Engineer: The target is a bacterial homolog of the co-chaperone HscB, and the binder is a 74-residue minibinder.

Target sequence: MNYFQLFDLPEQFELDLAELGSRYLALQKRFHPDNFAAGSERDRLLAVQQTANINDAYHSLKHPLLRAEHMLALRGIKLSNEQRSFTDPEFLMQQMELREQLAELSAEPDPEQALFAIEQQLQQQRKALLKDLHQALAATTAEQDQLAAELVRKLKFFYKLQQELELIEQQLQD

Starting binder: GKEEVMELLKTMLKLARKYKKTGDWIQFFKESKEEVEKRGATPDLIELFMQVFYLQMRLPDEEFVKILEEEVAK

A model of the two together, with the target as the first chain:
């Protein structure tokens, strides 16, 4: 299923989230099971199925990483979660150094300011990767699609770390 | 050797299960690094540590722990 076609949106990485949200709500209202209460039980079950499909598609397009994965899947490229090789050892070392800094955060003279500086650095690096991902996905060559796949793998590090940083920030404020 | 690598992997799995409960993956990293250092930080142990953290840094927590469980079972 092509999620961009479901929402009648262009297949591209750049997306108007307000328009996506508006189209999501319109489809959700159209297929709400209450609109089929006078229909058969089969019609109501089909409406429940369509509502679930619409929700899955919305969540996939709303998140930049999931959107990129869907675009690559439409191009015949599936990302494996079991890839074990280091494809960019310098990037991996940078990620390890960052985790060491976070592990020693309480030893800093001002841990909240040090965390803020780390978060700003991560935001800048993530923004640069997203810009490169946008450019790679705009091209339709096998080489650029493979570059986009590598950028998605790198971006997973930042999105996972963002969840962990929220815990650290909460602990410092408590 | 191979036994030392497997023993570290088992220790890291135990730590992964512990810290999956809280989401404190920075503490998982810190304690796993300490375990590598306690064992002499040989090239084989450093390689395992790097492989485990490559997975931890990008996979959902449940999938990460499941992969470690599968590797220990071998």
């Amino acid at each position: 299923m092509n999620y961009f076609q479901l929402f009648d949106l262009p297949e591209q990485f750049e997306l108007d989230l307000a328009e996506l949200g508006s189209r999501y709500l319109a489809l959700q209202k159209r297929f709400h099971p209450d609109n089929f209460a006078a229909g058969s039980e089969r019609d109501r079950l089909l409406a429940v199925q369509q509502t679930a499909n619409i929700n899955d598609a919305y969540h996939s397009l709303k998140h930049p990483l999931l959107r990129a994965e869907h675009m690559l899947a439409l191009r015949g490229i599936k990302l494996s979660n079991e890839q074990r090789s280091f494809t960019d050892p310098e990037f991996l070392m940078q990620q390890m150094e960052l985790r060491e800094q976070l592990a020693e955060l309480s030893a800093e003279p001002d841990p909240e300011q040090a965390l803020f500086a780390i978060e700003q650095q991560l935001q800048q690096q993530r923004k640069a990767l997203l810009k490169d991902l946008h450019q790679a996905l705009a091209a339709t060559t096998a080489e650029q699609d493979q570059l986009a796949a590598e950028l998605v793998r790198k971006l997973k590090f930042f999105y996972k770390l963002q969840q962990e940083l929220e815990l650290i920030e909460q602990q410092l404020q408590d | 050797g191979k036994e030392e690598v497997m023993e570290l992997l088992k220790t890291m799995l135990k730590l992964a299960r512990k810290y999956k409960k809280t989401g404190d993956w920075i503490q998982f990293f810190k304690e796993s690094k300490e375990e590598v250092e306690k064992r002499g930080a040989t090239p084989d142990l450093i390689e395992l540590f790097m492989q485990v953290f490559y997975l931890q840094m990008r996979l959902p927590d449940e999938e990460f722990v499941k992969i470690l469980e599968e590797e220990v079972a071998k």

Where do they meet?

Analyst: On a largely helical target surface, where Leu92, Met96 and Phe157 lie among charged residues such as Arg99, Glu100, Lys156, Lys160 and Glu164. Every structure and outcome here is computed, with no binding measurements behind it. Each trial makes swaps in the parent, the best binder so far, and is judged against it.

Engineer: Binder Leu55 grazes target Asn81 and Gln83, while Leu59 rests on Asn81 and hydrogen-bonds through its backbone to target Lys160. Assume L55S/L59M is introduced. Is binding predicted to drop?

Analyst: Yes, sharply, and no reliable pose emerges. Leu55 hardly meets the target, so serine may undermine the binder's own packing, though the swaps can't be separated.

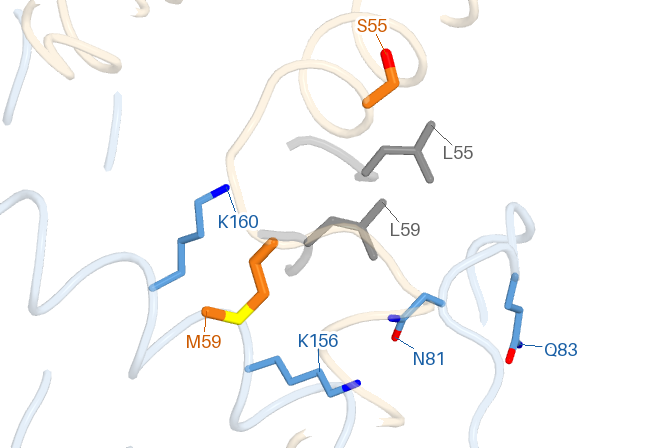
L55S/L59M laid onto the parent's pose near target Asn81, Gln83, Lys156 and Lys160, with old side chains gray, new ones orange and target residues blue. These views use one predicted model apiece and draw its polar contacts as dashes; the discussion ignores those that don't recur across predictions.

Engineer: Binder Glu47 brushes target Phe86. What does E47F/L59M do?

Analyst: It weakens predicted binding, again leaving the pose uncertain. L59M is common to both trials, which makes it suspect, but it never appears alone.

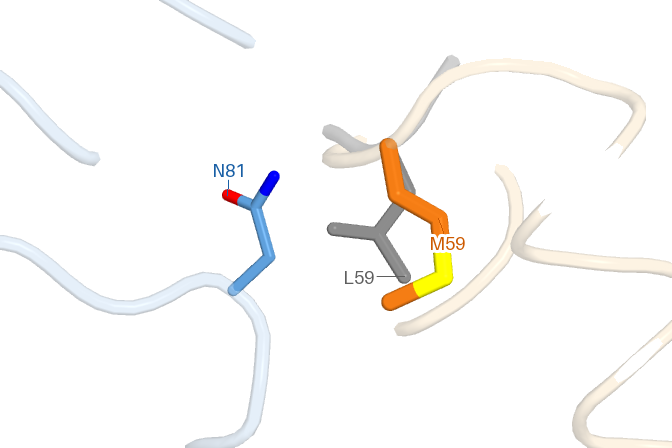
L59M beside target Asn81.

Engineer: Binder Phe53 lies against target Met96. What is the expected outcome of F53Y?

Analyst: Likely comparable to the parent. Tyrosine keeps Met96 and adds packing and a hydrogen bond with target Arg99. That bond may merely repay the cost of taking the hydroxyl out of water.

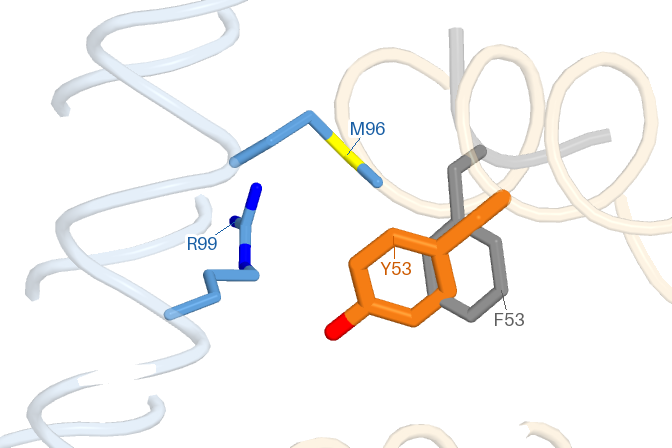
F53Y with target Met96 and Arg99.

Engineer: Binder Lys33 forms a salt bridge with target Glu100, and binder Asp61 another with target Lys160. True or false: K33R/D61I strengthens binding.

Analyst: False; predicted binding is essentially unchanged. Arginine bridges to both target Glu100 and Glu104, but isoleucine finds no lasting partner, and binder Gln56 loses its hydrogen bond to target Glu164. Gains and losses may cancel.

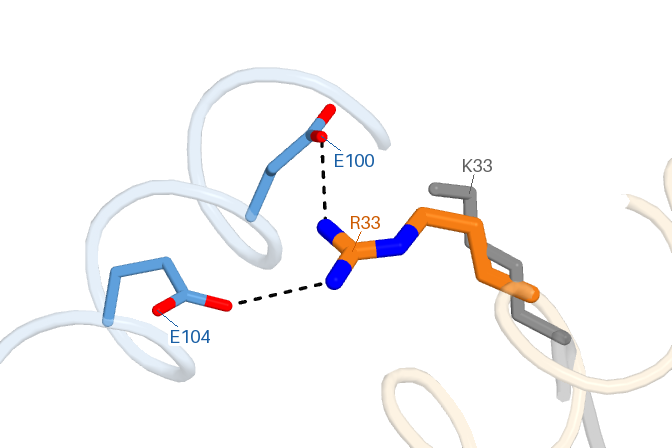
K33R with target Glu100 and Glu104.

Engineer: Binder Thr22 only skims target Leu167. Would T22V strengthen the grip?

Analyst: No, the modelled grip weakens. Valine makes no stable target contact, and the bond from binder Gln56 to target Glu164 disappears. Since the side chains are similar in shape, the threonine hydroxyl may help hold the local structure.

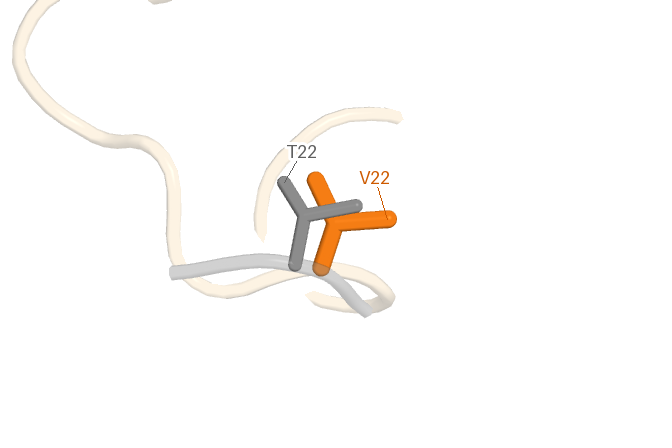
T22V, with no target residue near enough to draw.

Engineer: Binder Phe29 sits against target Met96, Arg99 and Glu100. With F29E, is binding predicted to drop?

Analyst: Yes, and the binder has no dependable placement. Glutamate probably sacrifices the ring's nonpolar cover of Met96 while bringing negative charge near Glu100.

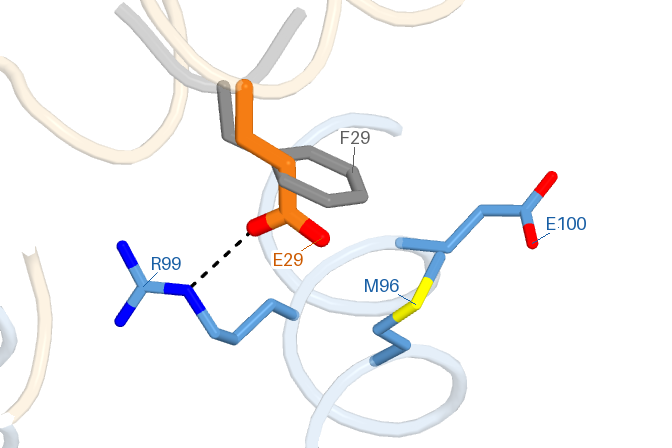
F29E with target Met96, Arg99 and Glu100.

Engineer: Binder Trp25 leans on target Glu164, and binder Met57 on target Gln95, Arg99 and Phe157. What does W25Y/M57D do?

Analyst: It greatly weakens predicted binding, with no trustworthy pose. Burying a short, charged aspartate beside Phe157 is a plausible cause, though the smaller ring at 25 may contribute.

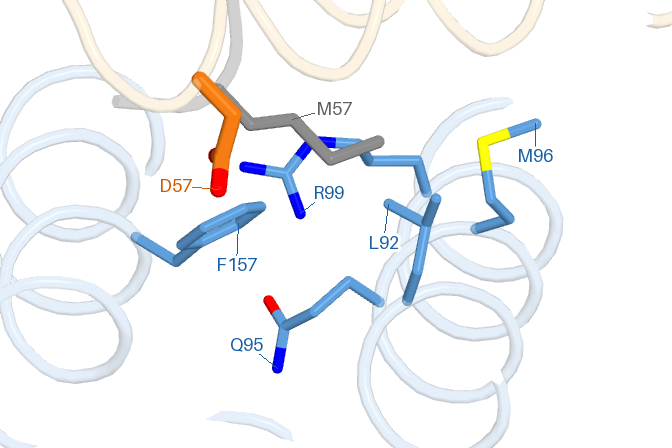
M57D laid onto the parent's pose among target Leu92, Gln95, Met96, Arg99 and Phe157.

Engineer: Binder Arg58 hydrogen-bonds to the backbone of target Asn81 and Gln83, and presses against Asn81 and Lys156. What is the expected outcome of R58A?

Analyst: Likely improved, so this becomes the parent. Alanine just grazes target Phe157, and binder Glu63 lets go of target Asn81. Perhaps holding a positive charge beside Lys156 costs more than arginine's hydrogen bonds return.

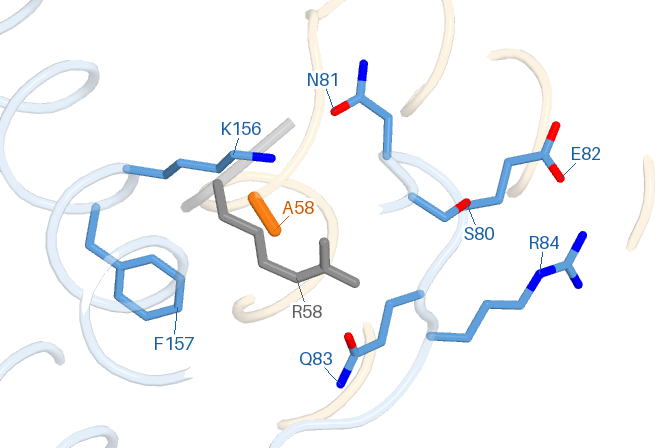
R58A with target Asn81, Gln83, Lys156 and Phe157.

Engineer: Binder Ala58 now has only that light touch on target Phe157. True or false: A58W strengthens binding.

Analyst: False; the prediction stays level. Tryptophan spreads across target Asn81, Arg153, Lys156 and Phe157 without net benefit. A large residue fits, so arginine's drawback is more likely charge than bulk.

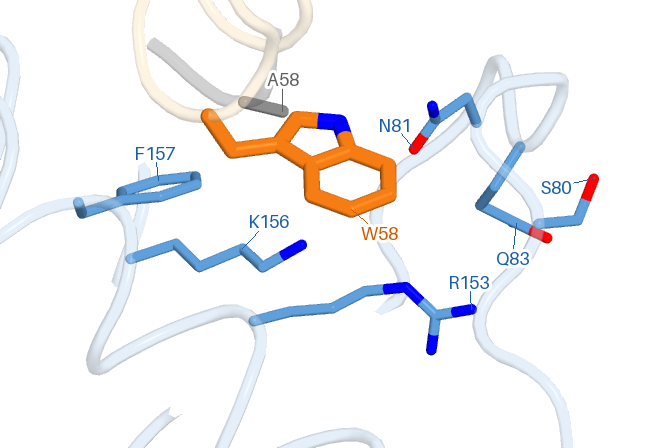
A58W with target Asn81, Arg153, Lys156 and Phe157.

Engineer: Binder Tyr54 covers target Arg84, Ser85, Phe86 and Phe157, and hydrogen-bonds to the Ser85 backbone. Would Y54E tighten the grip?

Analyst: No, predicted binding stays roughly where it is. Glutamate retains Ser85 and Phe86 and bonds to the Phe86 backbone instead, while binder Glu70 and Glu71 lose their salt bridges to target Arg84. This edge of the site seems forgiving.

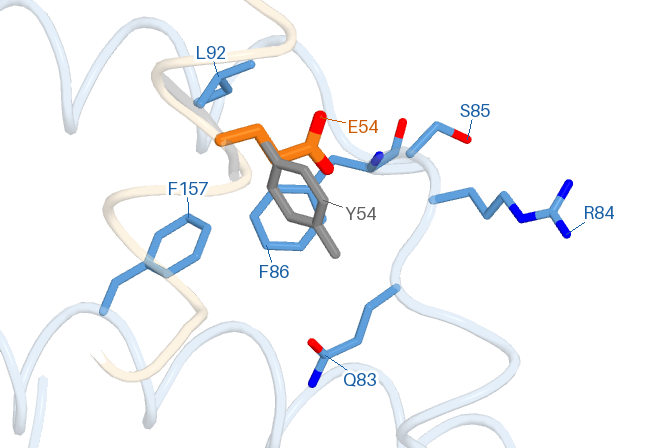
Y54E with target Arg84, Ser85, Phe86 and Phe157.

Engineer: Binder Phe29 still meets target Met96, Arg99 and Glu100, and binder Met57 meets target Arg99 and Phe157. Assume F29S/M57I is introduced. Is binding predicted to drop?

Analyst: Yes. Isoleucine keeps both partners, whereas serine holds none steadily. That points toward the missing ring, without clearing isoleucine.

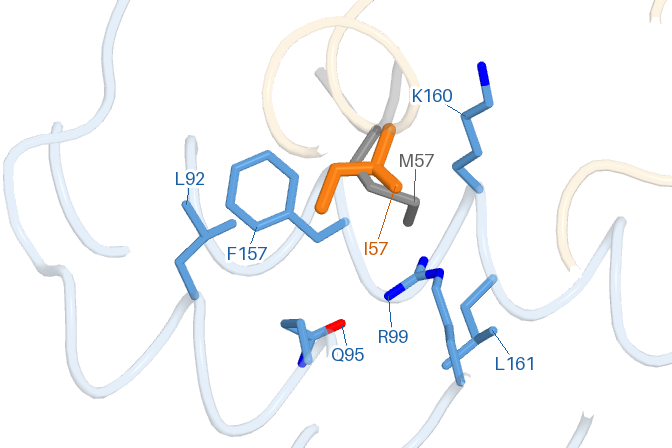
M57I with target Arg99, Phe157 and their neighbors.

Engineer: What does M57E do on its own at that spot between target Arg99 and Phe157?

Analyst: It weakens predicted binding severely. Glutamate gains a salt bridge to Arg99 and still touches Phe157, but sits near the like charge of target Glu164, which loses its bond to binder Gln56. One ion pair apparently can't offset repulsion and burial of a charge, consistent with the aspartate result.

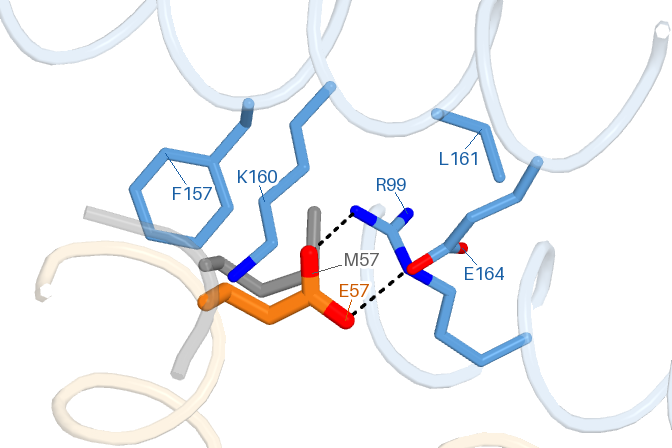
M57E with target Arg99, Phe157, Lys160 and Glu164.

Engineer: In this parent, binder Phe53 contacts target Leu92, Gln95, Met96 and Arg99. What is the expected outcome of F53W?

Analyst: Likely impaired. Tryptophan touches the same residues, but binder Phe49 comes off Met96. The bigger double ring may crowd the interface.

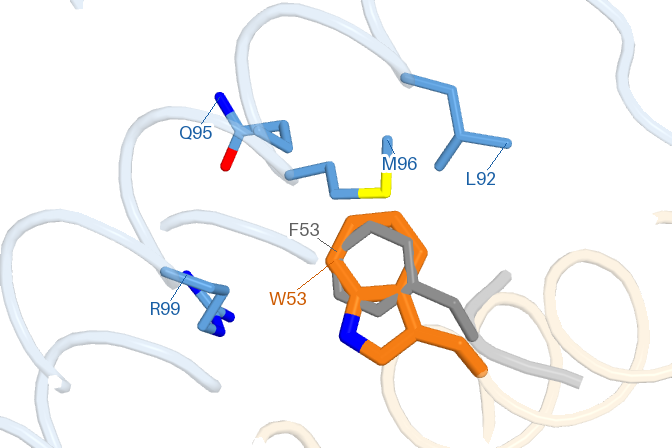
F53W with target Leu92, Gln95, Met96 and Arg99.

Engineer: Binder Ile67 rests against target Arg84. True or false: I67T strengthens binding.

Analyst: False; predicted binding hardly moves. Threonine makes only glancing contact, and the salt bridges from binder Glu70 and Glu71 to Arg84 vanish. Exposed ion pairs compete with water, which may explain their small worth.

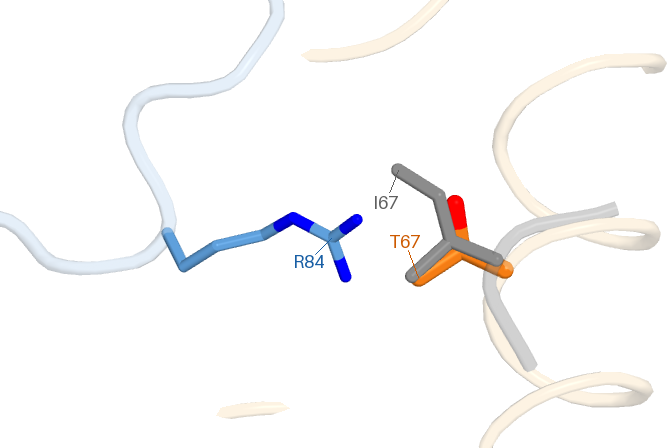
I67T beside target Arg84.

Engineer: Binder Ala58 skims target Phe157, and binder Glu71 pairs with target Arg84. Would A58G/E71Q strengthen the grip?

Analyst: No, the modelled grip is about the same. Glycine brushes target Lys156 and Phe157, and glutamine makes no persistent contact. Again the Arg84 bridge looks dispensable.

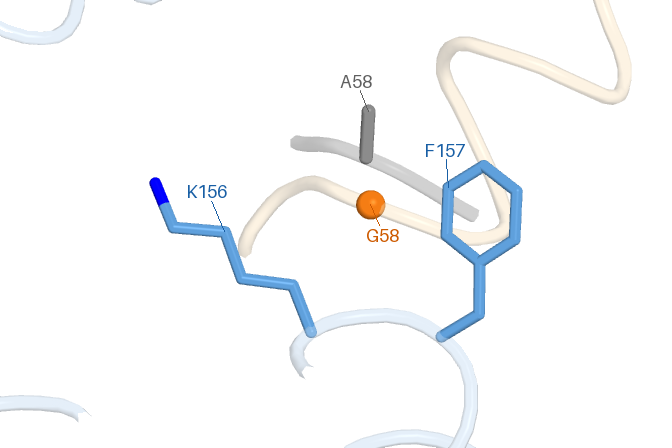
A58G with target Lys156 and Phe157.

Engineer: Take binder Trp25, on target Glu164, and binder Phe29, on target Met96, Arg99 and Glu100. With W25Y/F29M, is binding predicted to drop?

Analyst: Yes. Methionine keeps those partners, but tyrosine scarcely reaches Glu164, which also loses its bond to binder Gln56. The original rings probably fit better, though either swap could be responsible.

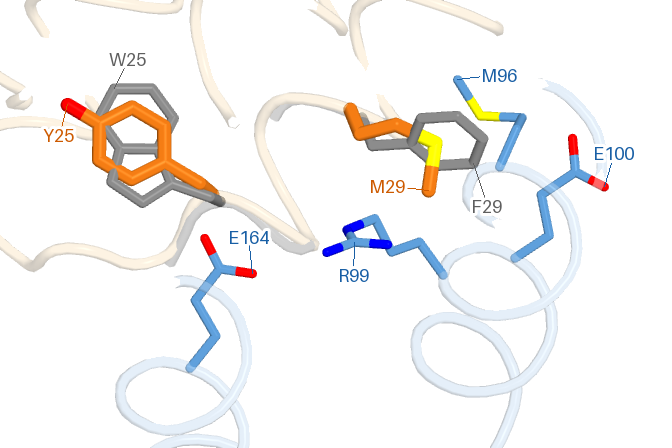
W25Y/F29M with target Met96, Arg99, Glu100 and Glu164.

Engineer: What does A58V do, given alanine's faint contact with target Phe157?

Analyst: Nothing notable; predicted binding holds steady. Valine settles against target Lys156 and Phe157. With glycine, alanine, valine and tryptophan all comparable, shedding arginine seems to matter more than the replacement's size.

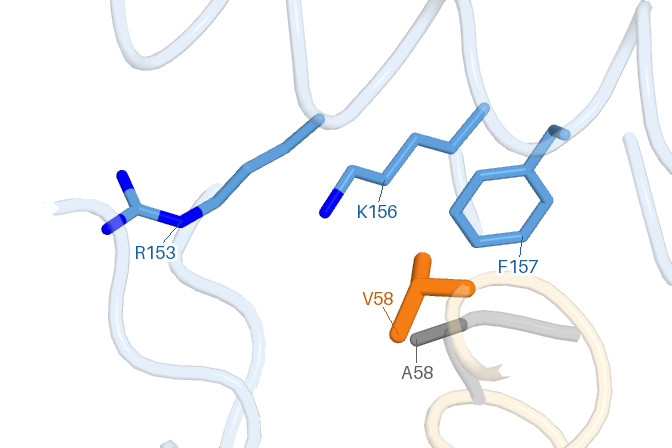
A58V with target Arg153, Lys156 and Phe157.

Engineer: Binder Met50 lies on target Leu92, Met93 and Met96, and binder Phe53 on target Leu92, Gln95, Met96 and Arg99. What is the expected outcome of M50K/F53N?

Analyst: Likely improved, and it becomes the parent. Both new residues only graze Met96, but binder Tyr54 and Met57 now pack against it. Tyr54 leaves target Arg84, Ser85 and Phe86, and binder Leu59 gains target Gln83. Clearing bulk may let the helix seat better, which would fit tryptophan's penalty at 53, but neither swap can be credited alone.

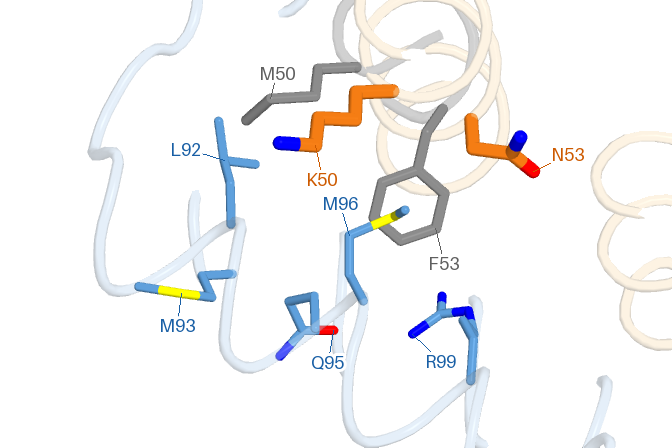
M50K/F53N with target Leu92, Met93, Gln95, Met96 and Arg99.

Engineer: Which design is best overall?

Analyst: That one, carrying M50K/F53N/R58A. It is predicted to bind far better than the start, with a confidently modelled interface.

Final binder: GKEEVMELLKTMLKLARKYKKTGDWIQFFKESKEEVEKRGATPDLIELFKQVNYLQMALPDEEFVKILEEEVAK

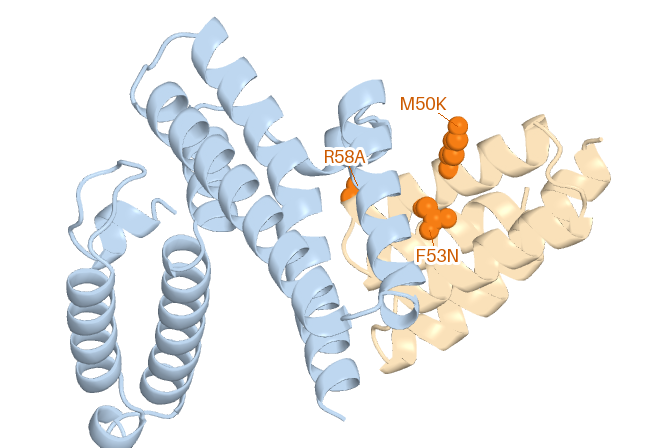
The final complex, with the target pale blue, the binder pale orange and side chains that differ from the start as orange spheres.

Engineer: So what does this target want from a binder?

Analyst: The predictions favor nonpolar packing around target Met96, Arg99 and Phe157. The best-supported binder choices are phenylalanine at 29 and an uncharged, hydrophobic residue such as methionine at 57. Trp25 and Leu59 look worth keeping, though neither is varied alone. Ile26, Phe49 and Gln56 also contact the target but go untested.

They favor a neutral residue at binder position 58, small or large, and lysine at 50 together with asparagine at 53. They disfavor acids at 29 or 57, arginine at 58, tryptophan at 53 and valine at 22. Salt bridges to target Arg84 appear optional, and extra contacts alone don't reliably improve predicted binding.